The target was the ribosomal silencing factor RsfS from Planctomycetota, with the sequence: MAKTRSTARRLAVRMARVCAENRCADVAVLDLRKLSPVTDFFVLATGTSDRQMRTVAHRAAQEGKELGDKPFGVEGVGPHPGGADHAQWILIDYVDVVVHVFTAESRKYYDLELLWGDATRIDWKRGWTPRDADDEAG

The starting design was a 69-residue minibinder: QSRIERQLRKVIEDLMPAASRSIMKYLGLDEDAEELDEEEKEEALAAVLTALRIVIQLSIQLAEVKAQQ

Co-folded model of the target and the binder:
């Protein structure tokens, strides 16, 4: 499938829904197409723990593969990069879409929404069935 | 604008240690790490490249913000 603006937008919406289905809070999709020459969309989500956030990243990667999109890479950022096994911020990189999963504290600290405050937000919930959001527990 | 610059600096500065950690895993230089199999090595390399790509993206954006001031 060609990587077009509509394809990247659809991927971003799907990633936002995956985050929400897996208990992330405050999910947002930022449209960067007028602000960044490198990436078309950011998906932002707040997770609850390192383990839950890693599960979300795994589910996002699985969903991308079903759409024919393999993530370019996945990276975790934590307060003790060399010693701690807990991430404060996980990135799932699809090149045109980057998914950012933060703890609540790291989301406030990095404040990517401030950096791209002029970005239009995509309504990722439109047309979304509640069954997707109420997916089977765990 | 200087607030935006400070936020960009924070993000870039914290991504660099993550890239360094992933590089060390890839090279097998992590003191406490067990040997990685080939799939784990490829995942570590992809993580390095992801972090570096994001740093480059943010560095370009920081340069653009500074140029507009």

The site spanned strand residues of RsfS (F72, E75, W89, D93, V98), neighboring loops (V38, V95, W116) and a helical stretch (Y109, Y110, L114, L115). Binder helix 1 ran along that stretch and across target W89 and E75, while helix 2 covered the other strand residues and the loops. Every structure and binding outcome described here was computed, not measured. Each variant added mutations to the best binder so far, the incumbent, and was compared with it.

K10W replaced a helix 1 lysine that lay against target Y109. The variant ranked lower and could not be placed on the target with confidence. The rigid indole may fit less easily beside the tyrosine than a flexible lysine does.

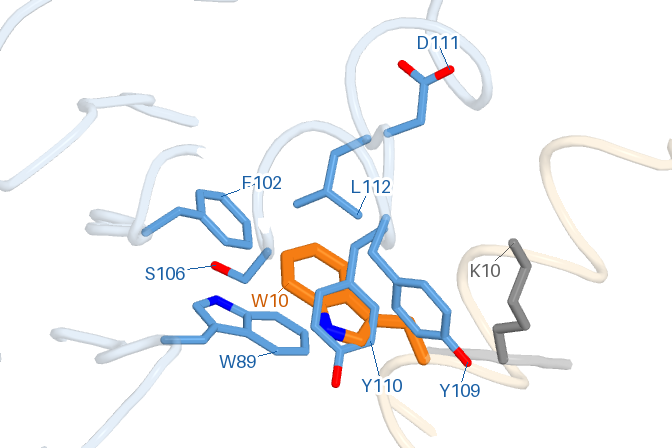
K10W, laid onto the earlier design's pose near target Y109 and Y110, with the old side chain gray, the new one orange and target residues blue. These views use one predicted model apiece and draw its polar contacts as dashes; some don't hold up in repeat predictions, and the text doesn't count them.

Q61M changed a helix 2 glutamine that only grazed target L115 and W116. Predicted binding improved, and the variant became the incumbent. Methionine packed against both residues, probably suiting this nonpolar patch better than an amide. Binder V11 also gained contact with target L112, and binder I54 with target L91.

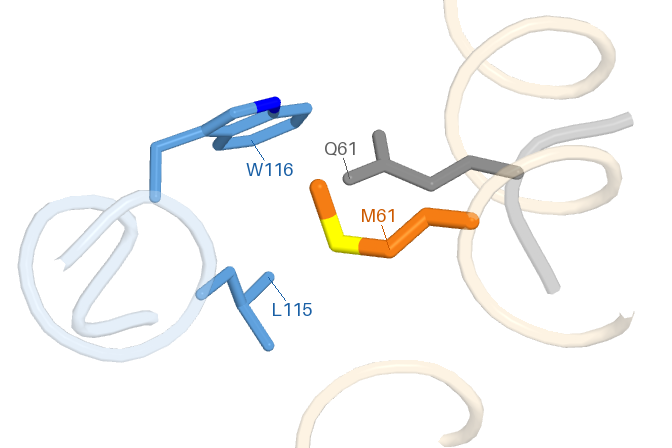
Q61M beside target L115 and W116.

V11Y+A18R+R53Y altered both helices. V11 had touched target W89, Y110 and L112, and A18 target E75 and V77. R53 had formed a salt bridge with target D93 and hydrogen bonds to target T39 and the V95 backbone. The variant scored far below the incumbent, with no reliable pose. Crowding along helix 1 and loss of the salt bridge could both have contributed.

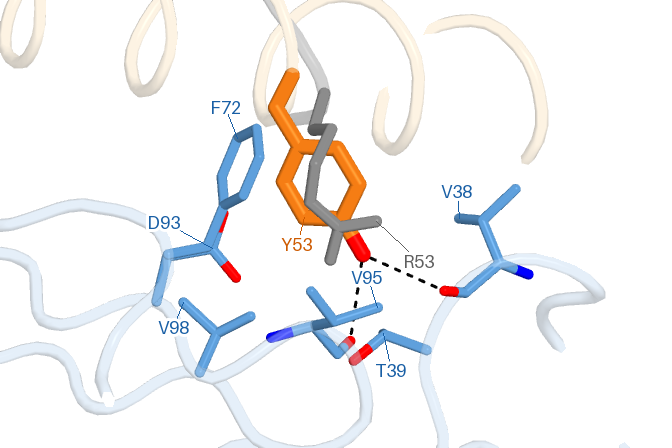
R53Y among target T39, F72, D93 and V95.

In E13S+Q57A+M61N, E13 had no stable partner, Q57 had met target S36, V38, F42 and W116 and hydrogen-bonded to T39, and M61 had covered target L115 and W116. The modelled interaction got weaker. A57 retained only target W116, N61 bonded to the target L115 backbone, and binder R53 lost its hydrogen bonds while gaining contact with target V38. Poorer packing along helix 2 was a plausible cause, though no mutation was isolated.

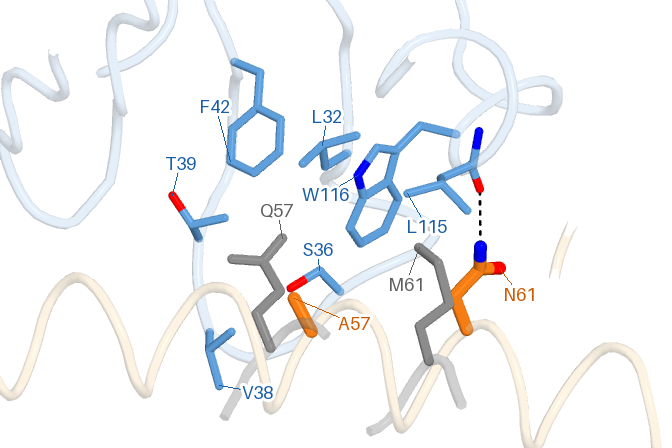
Q57A and M61N with target S36, V38, F42, L115 and W116.

R53I put a branched hydrocarbon in place of the arginine paired with target D93. Predicted binding was reduced, and the binder's position became uncertain. Isoleucine supplies neither charge nor side-chain hydrogen bonds, which likely explained the decline.

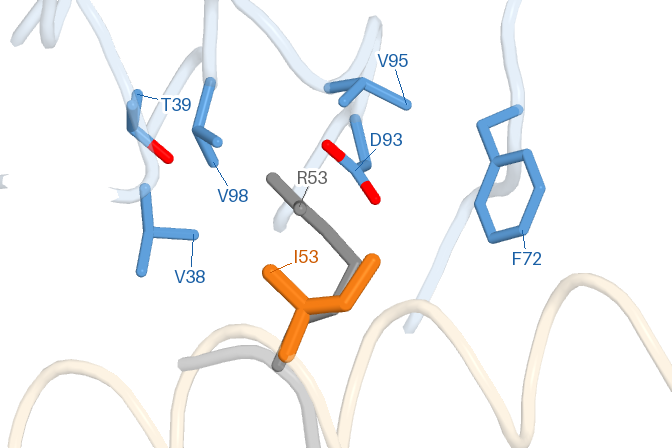
R53I near target T39, D93 and V95.

R3W+A18W+A46Y introduced aromatics where R3 had rested on target L114, A18 had touched target E75 and V77, and A46 had brushed target F72 and G73. The variant ranked far lower and gave no dependable complex. The alanine sites may have lacked room for rings, but the three effects could not be separated.

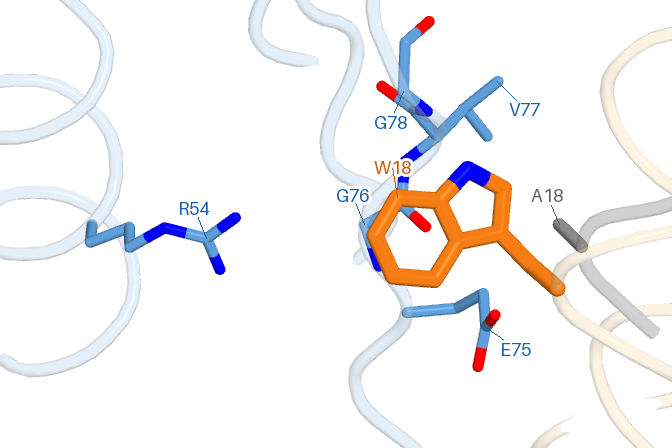
A18W beside target E75, G76 and V77.

E64Y replaced a helix 2 glutamate in marginal contact with target L35. It scored below the incumbent. The tyrosine found no steady partner, and binder V11 lost contact with target L112, although these changes did not clearly explain the result.

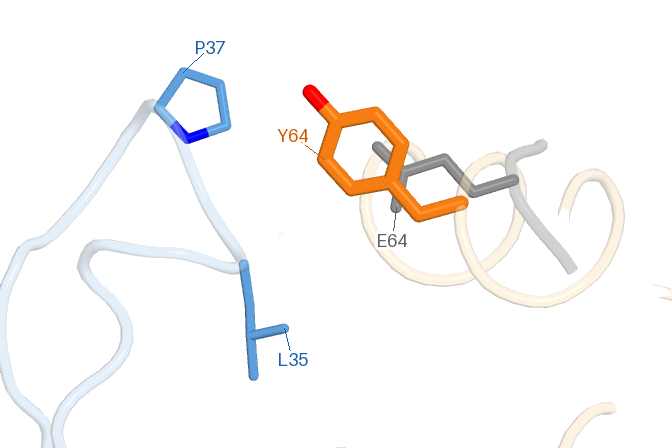
E64Y with target L35 and P37.

R53M offered a long, flexible, neutral side chain where arginine had bonded to target T39, D93 and V95. The modelled interaction weakened, leaving no trustworthy pose. Together with R53I, this suggested that nonpolar packing could not replace the guanidinium group.

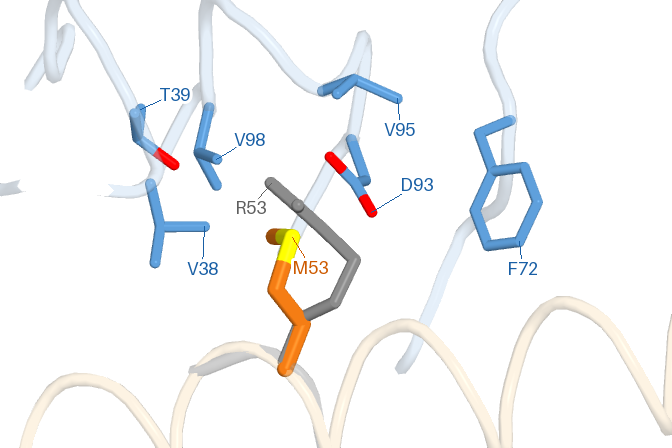
R53M among target T39, F72, D93 and V95.

Q7M removed a helix 1 amide that hydrogen-bonded to the backbone of target Y109 and Y110 and lay against L115. The variant ranked lower, and its placement was unresolved. Methionine is similar in size, so the missing hydrogen-bond donor was the likely cause.

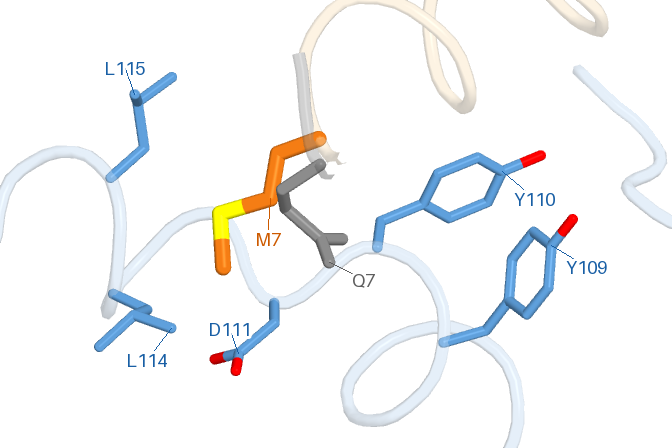
Q7M beside target Y109, Y110 and L115.

K10Y exchanged the lysine resting on target Y109 for tyrosine. Predicted binding was greatly reduced, with no reliable pose. Both aromatics tried here may have lacked the lysine's charge or flexibility, but why tyrosine cost more than tryptophan was unclear.

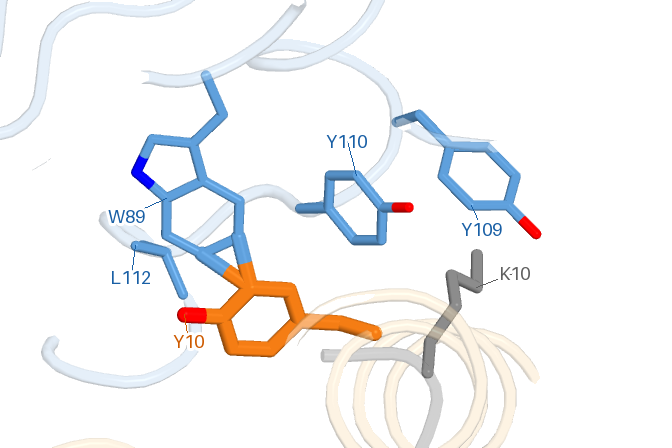
K10Y near target W89, Y109 and Y110.

Q7R placed a longer, charged side chain at the position that bonded to the backbone of target Y109 and Y110. This variant scored below the incumbent and could not be positioned confidently. Arginine can donate hydrogen bonds, so the site probably also depended on glutamine's length and geometry.

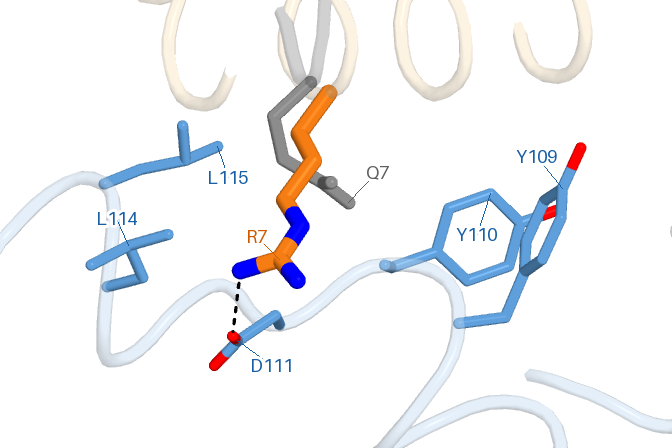
Q7R with target Y109, Y110, D111 and L115.

A51E+Q57Y+L58E changed three helix 2 residues. A51 had skimmed target E75, L58 had lightly touched target L115 and W116, and Q57 had sat among target S36, V38, T39, F42 and W116. The modelled interaction became much weaker, and no credible pose emerged. Repulsion from target E75, a charge in nonpolar surroundings and the tyrosine's bulk were all possible causes.

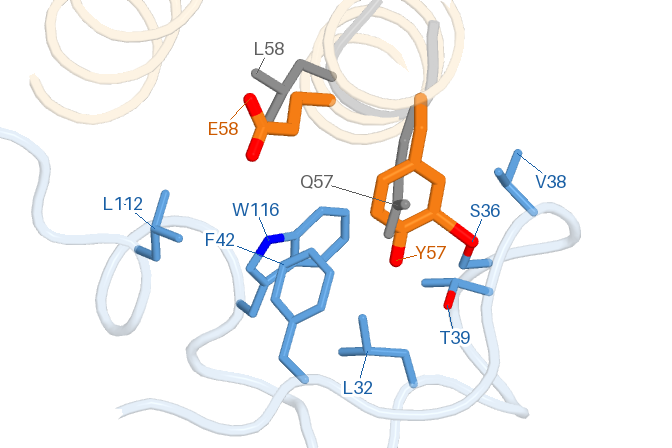
Q57Y and L58E near target V38, F42, L112 and W116.

K10F+I54L+M61F altered the lysine on target Y109, the isoleucine on target L91 and V98, and the methionine on target L115 and W116. It ranked far lower, without a dependable pose. Earlier aromatics at binder position 10 made K10F a suspect, but the share of each mutation was unknown.

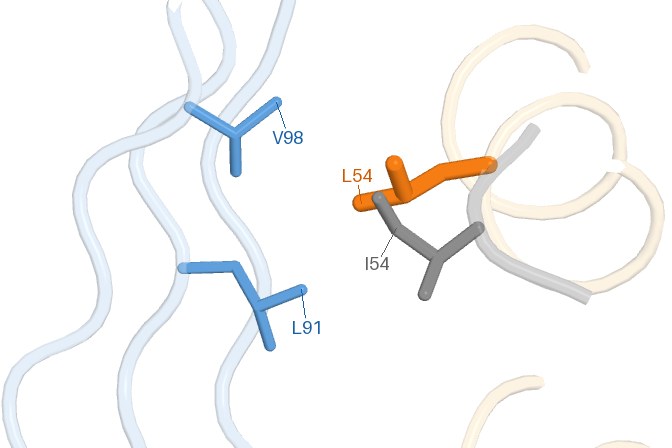
I54L, laid onto the earlier design's pose, with target L91 and V98.

M61V shortened the side chain covering target L115 and W116. Predicted binding was reduced. Valine reached only W116, and binder V11 lost target L112, although binder I4 picked up target L115. Methionine's reach therefore seemed to matter alongside its nonpolar character.

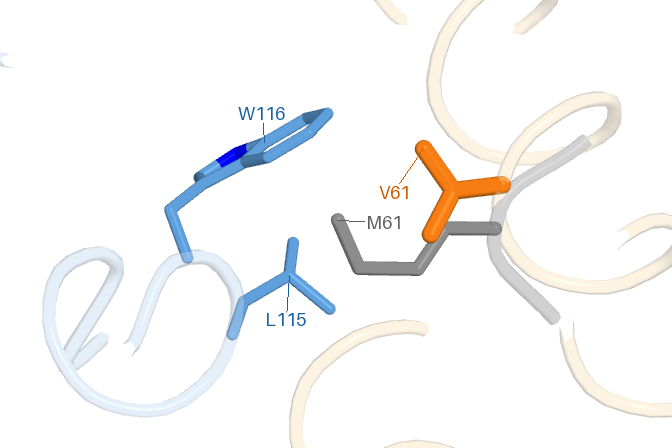
M61V beside target L115 and W116.

I54M replaced the branched helix 2 residue on target L91 and V98 with a longer, unbranched one. The variant scored far above the incumbent and took its place, retaining Q61M. M54 contacted target F42, W89, L91, H100, L112 and W116, apparently filling a largely hydrophobic pocket beyond isoleucine's reach. This presumably outweighed the lost contact of binder V11 with target L112 and the lost hydrogen bond from binder Q57 to target T39.

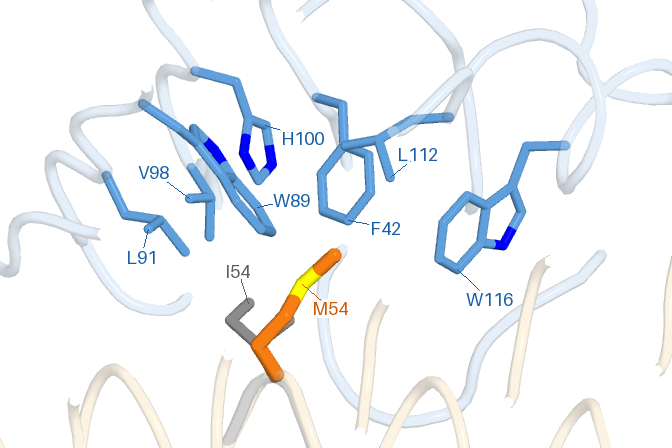
I54M among target F42, W89, L91, V98, H100, L112 and W116.

Q57N shortened a glutamine that now hydrogen-bonded to target S36 and lay against S36, V38 and W116. Predicted binding was essentially unchanged, and the incumbent stayed. Asparagine preserved the hydrogen bond and the contacts with target V38 and W116, so either amide appeared adequate.

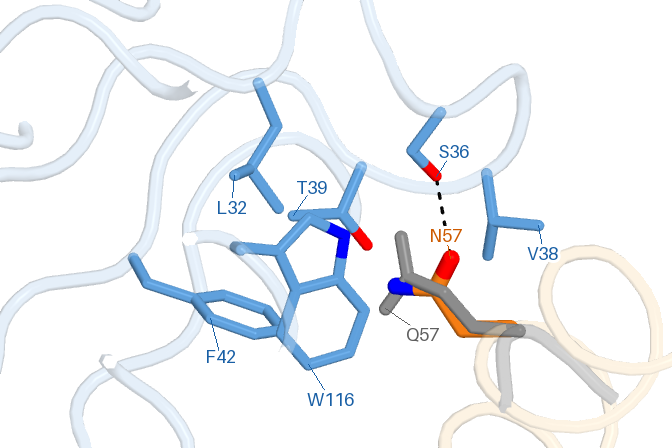
Q57N with target S36, V38 and W116.

T50N changed a helix 2 threonine that touched target E75 and L91 and hydrogen-bonded to D93. The variant ranked far lower, with no well-defined complex. Threonine's compact pairing of hydroxyl and methyl groups probably suited this mixed acidic and nonpolar surface better than an amide.

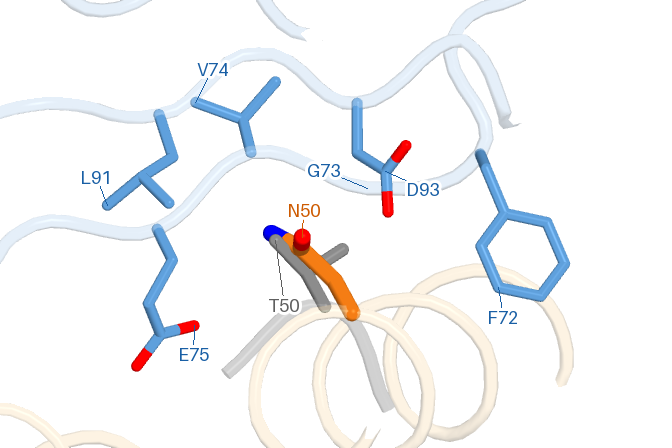
T50N near target E75, L91 and D93.

In L8I+R21Q+V48G, L8 had rested on target L115, R21 had bonded to the backbone of target G76, and V48 had no consistent partner. The modelled interaction got stronger, and all three mutations were carried forward. I8 still met target L115, Q21 grazed target G82 and G83, and G48 brushed target E75, against which binder A51 no longer packed. These contacts did not explain the gain.

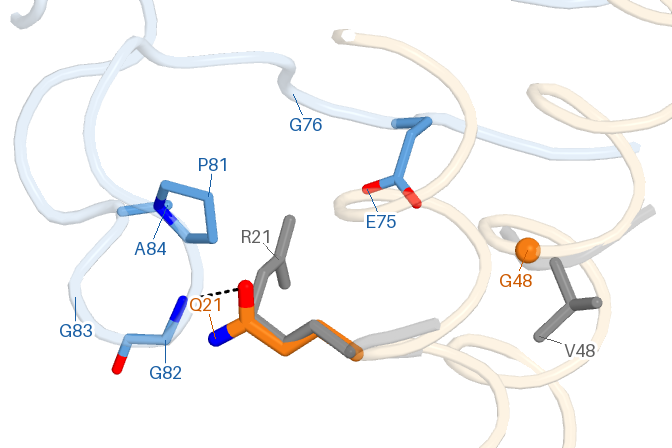
R21Q and V48G with target E75, G76, G82 and G83.

I8L restored leucine at the helix 1 position touching target L115. It ranked about level with the incumbent, which was retained. Leucine made the same contact, while binder I60 lost its contact with target P37. The preceding gain thus probably came from R21Q, V48G or both.

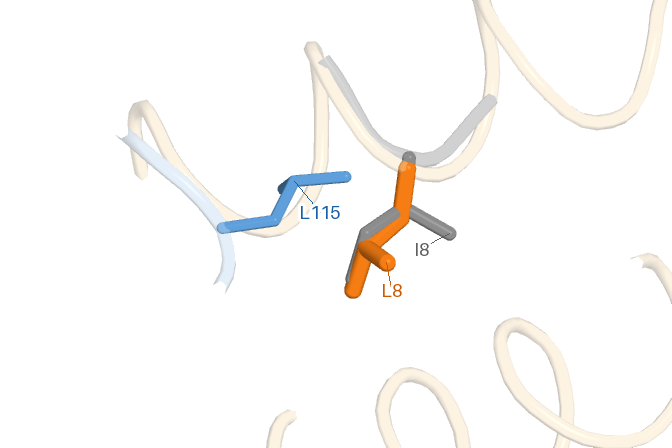
I8L beside target L115.

The best design carried L8I+R21Q+V48G+I54M+Q61M, ranked far higher than the start and had a confidently predicted interface: QSRIERQIRKVIEDLMPAASQSIMKYLGLDEDAEELDEEEKEEALAAGLTALRMVIQLSIMLAEVKAQQ

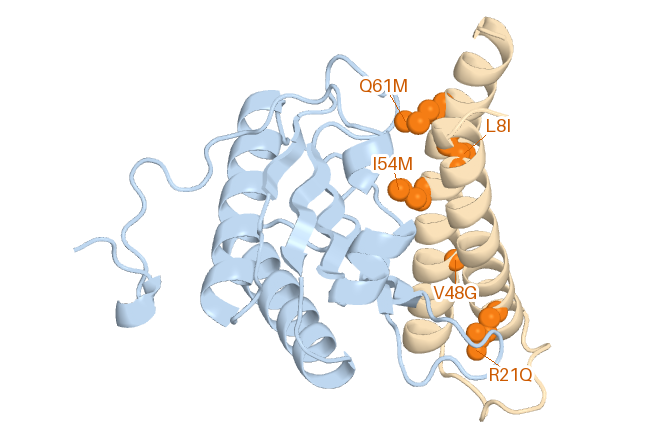
The final complex, with the target pale blue, the binder pale orange and side chains that differ from the start as orange spheres.

Overall, the predictions favored long, flexible, nonpolar side chains at two helix 2 positions: M54 in the pocket lined by target F42, W89, L91 and W116, and M61 across target L115 and W116. They also favored keeping specific polar groups, namely binder R53 and T50 at target D93, and binder Q7 at the backbone of target Y109 and Y110. Lysine was preferred at binder position 10, while either amide served at 57, and leucine or isoleucine at 8. They disfavored aromatics at 10, nonpolar replacements at 53, methionine or arginine at 7, asparagine at 50, valine at 61 and tyrosine at 64. Added bulk or charge at 11, 18, 46, 51 and 58 accompanied large predicted losses, but was tested only in combinations.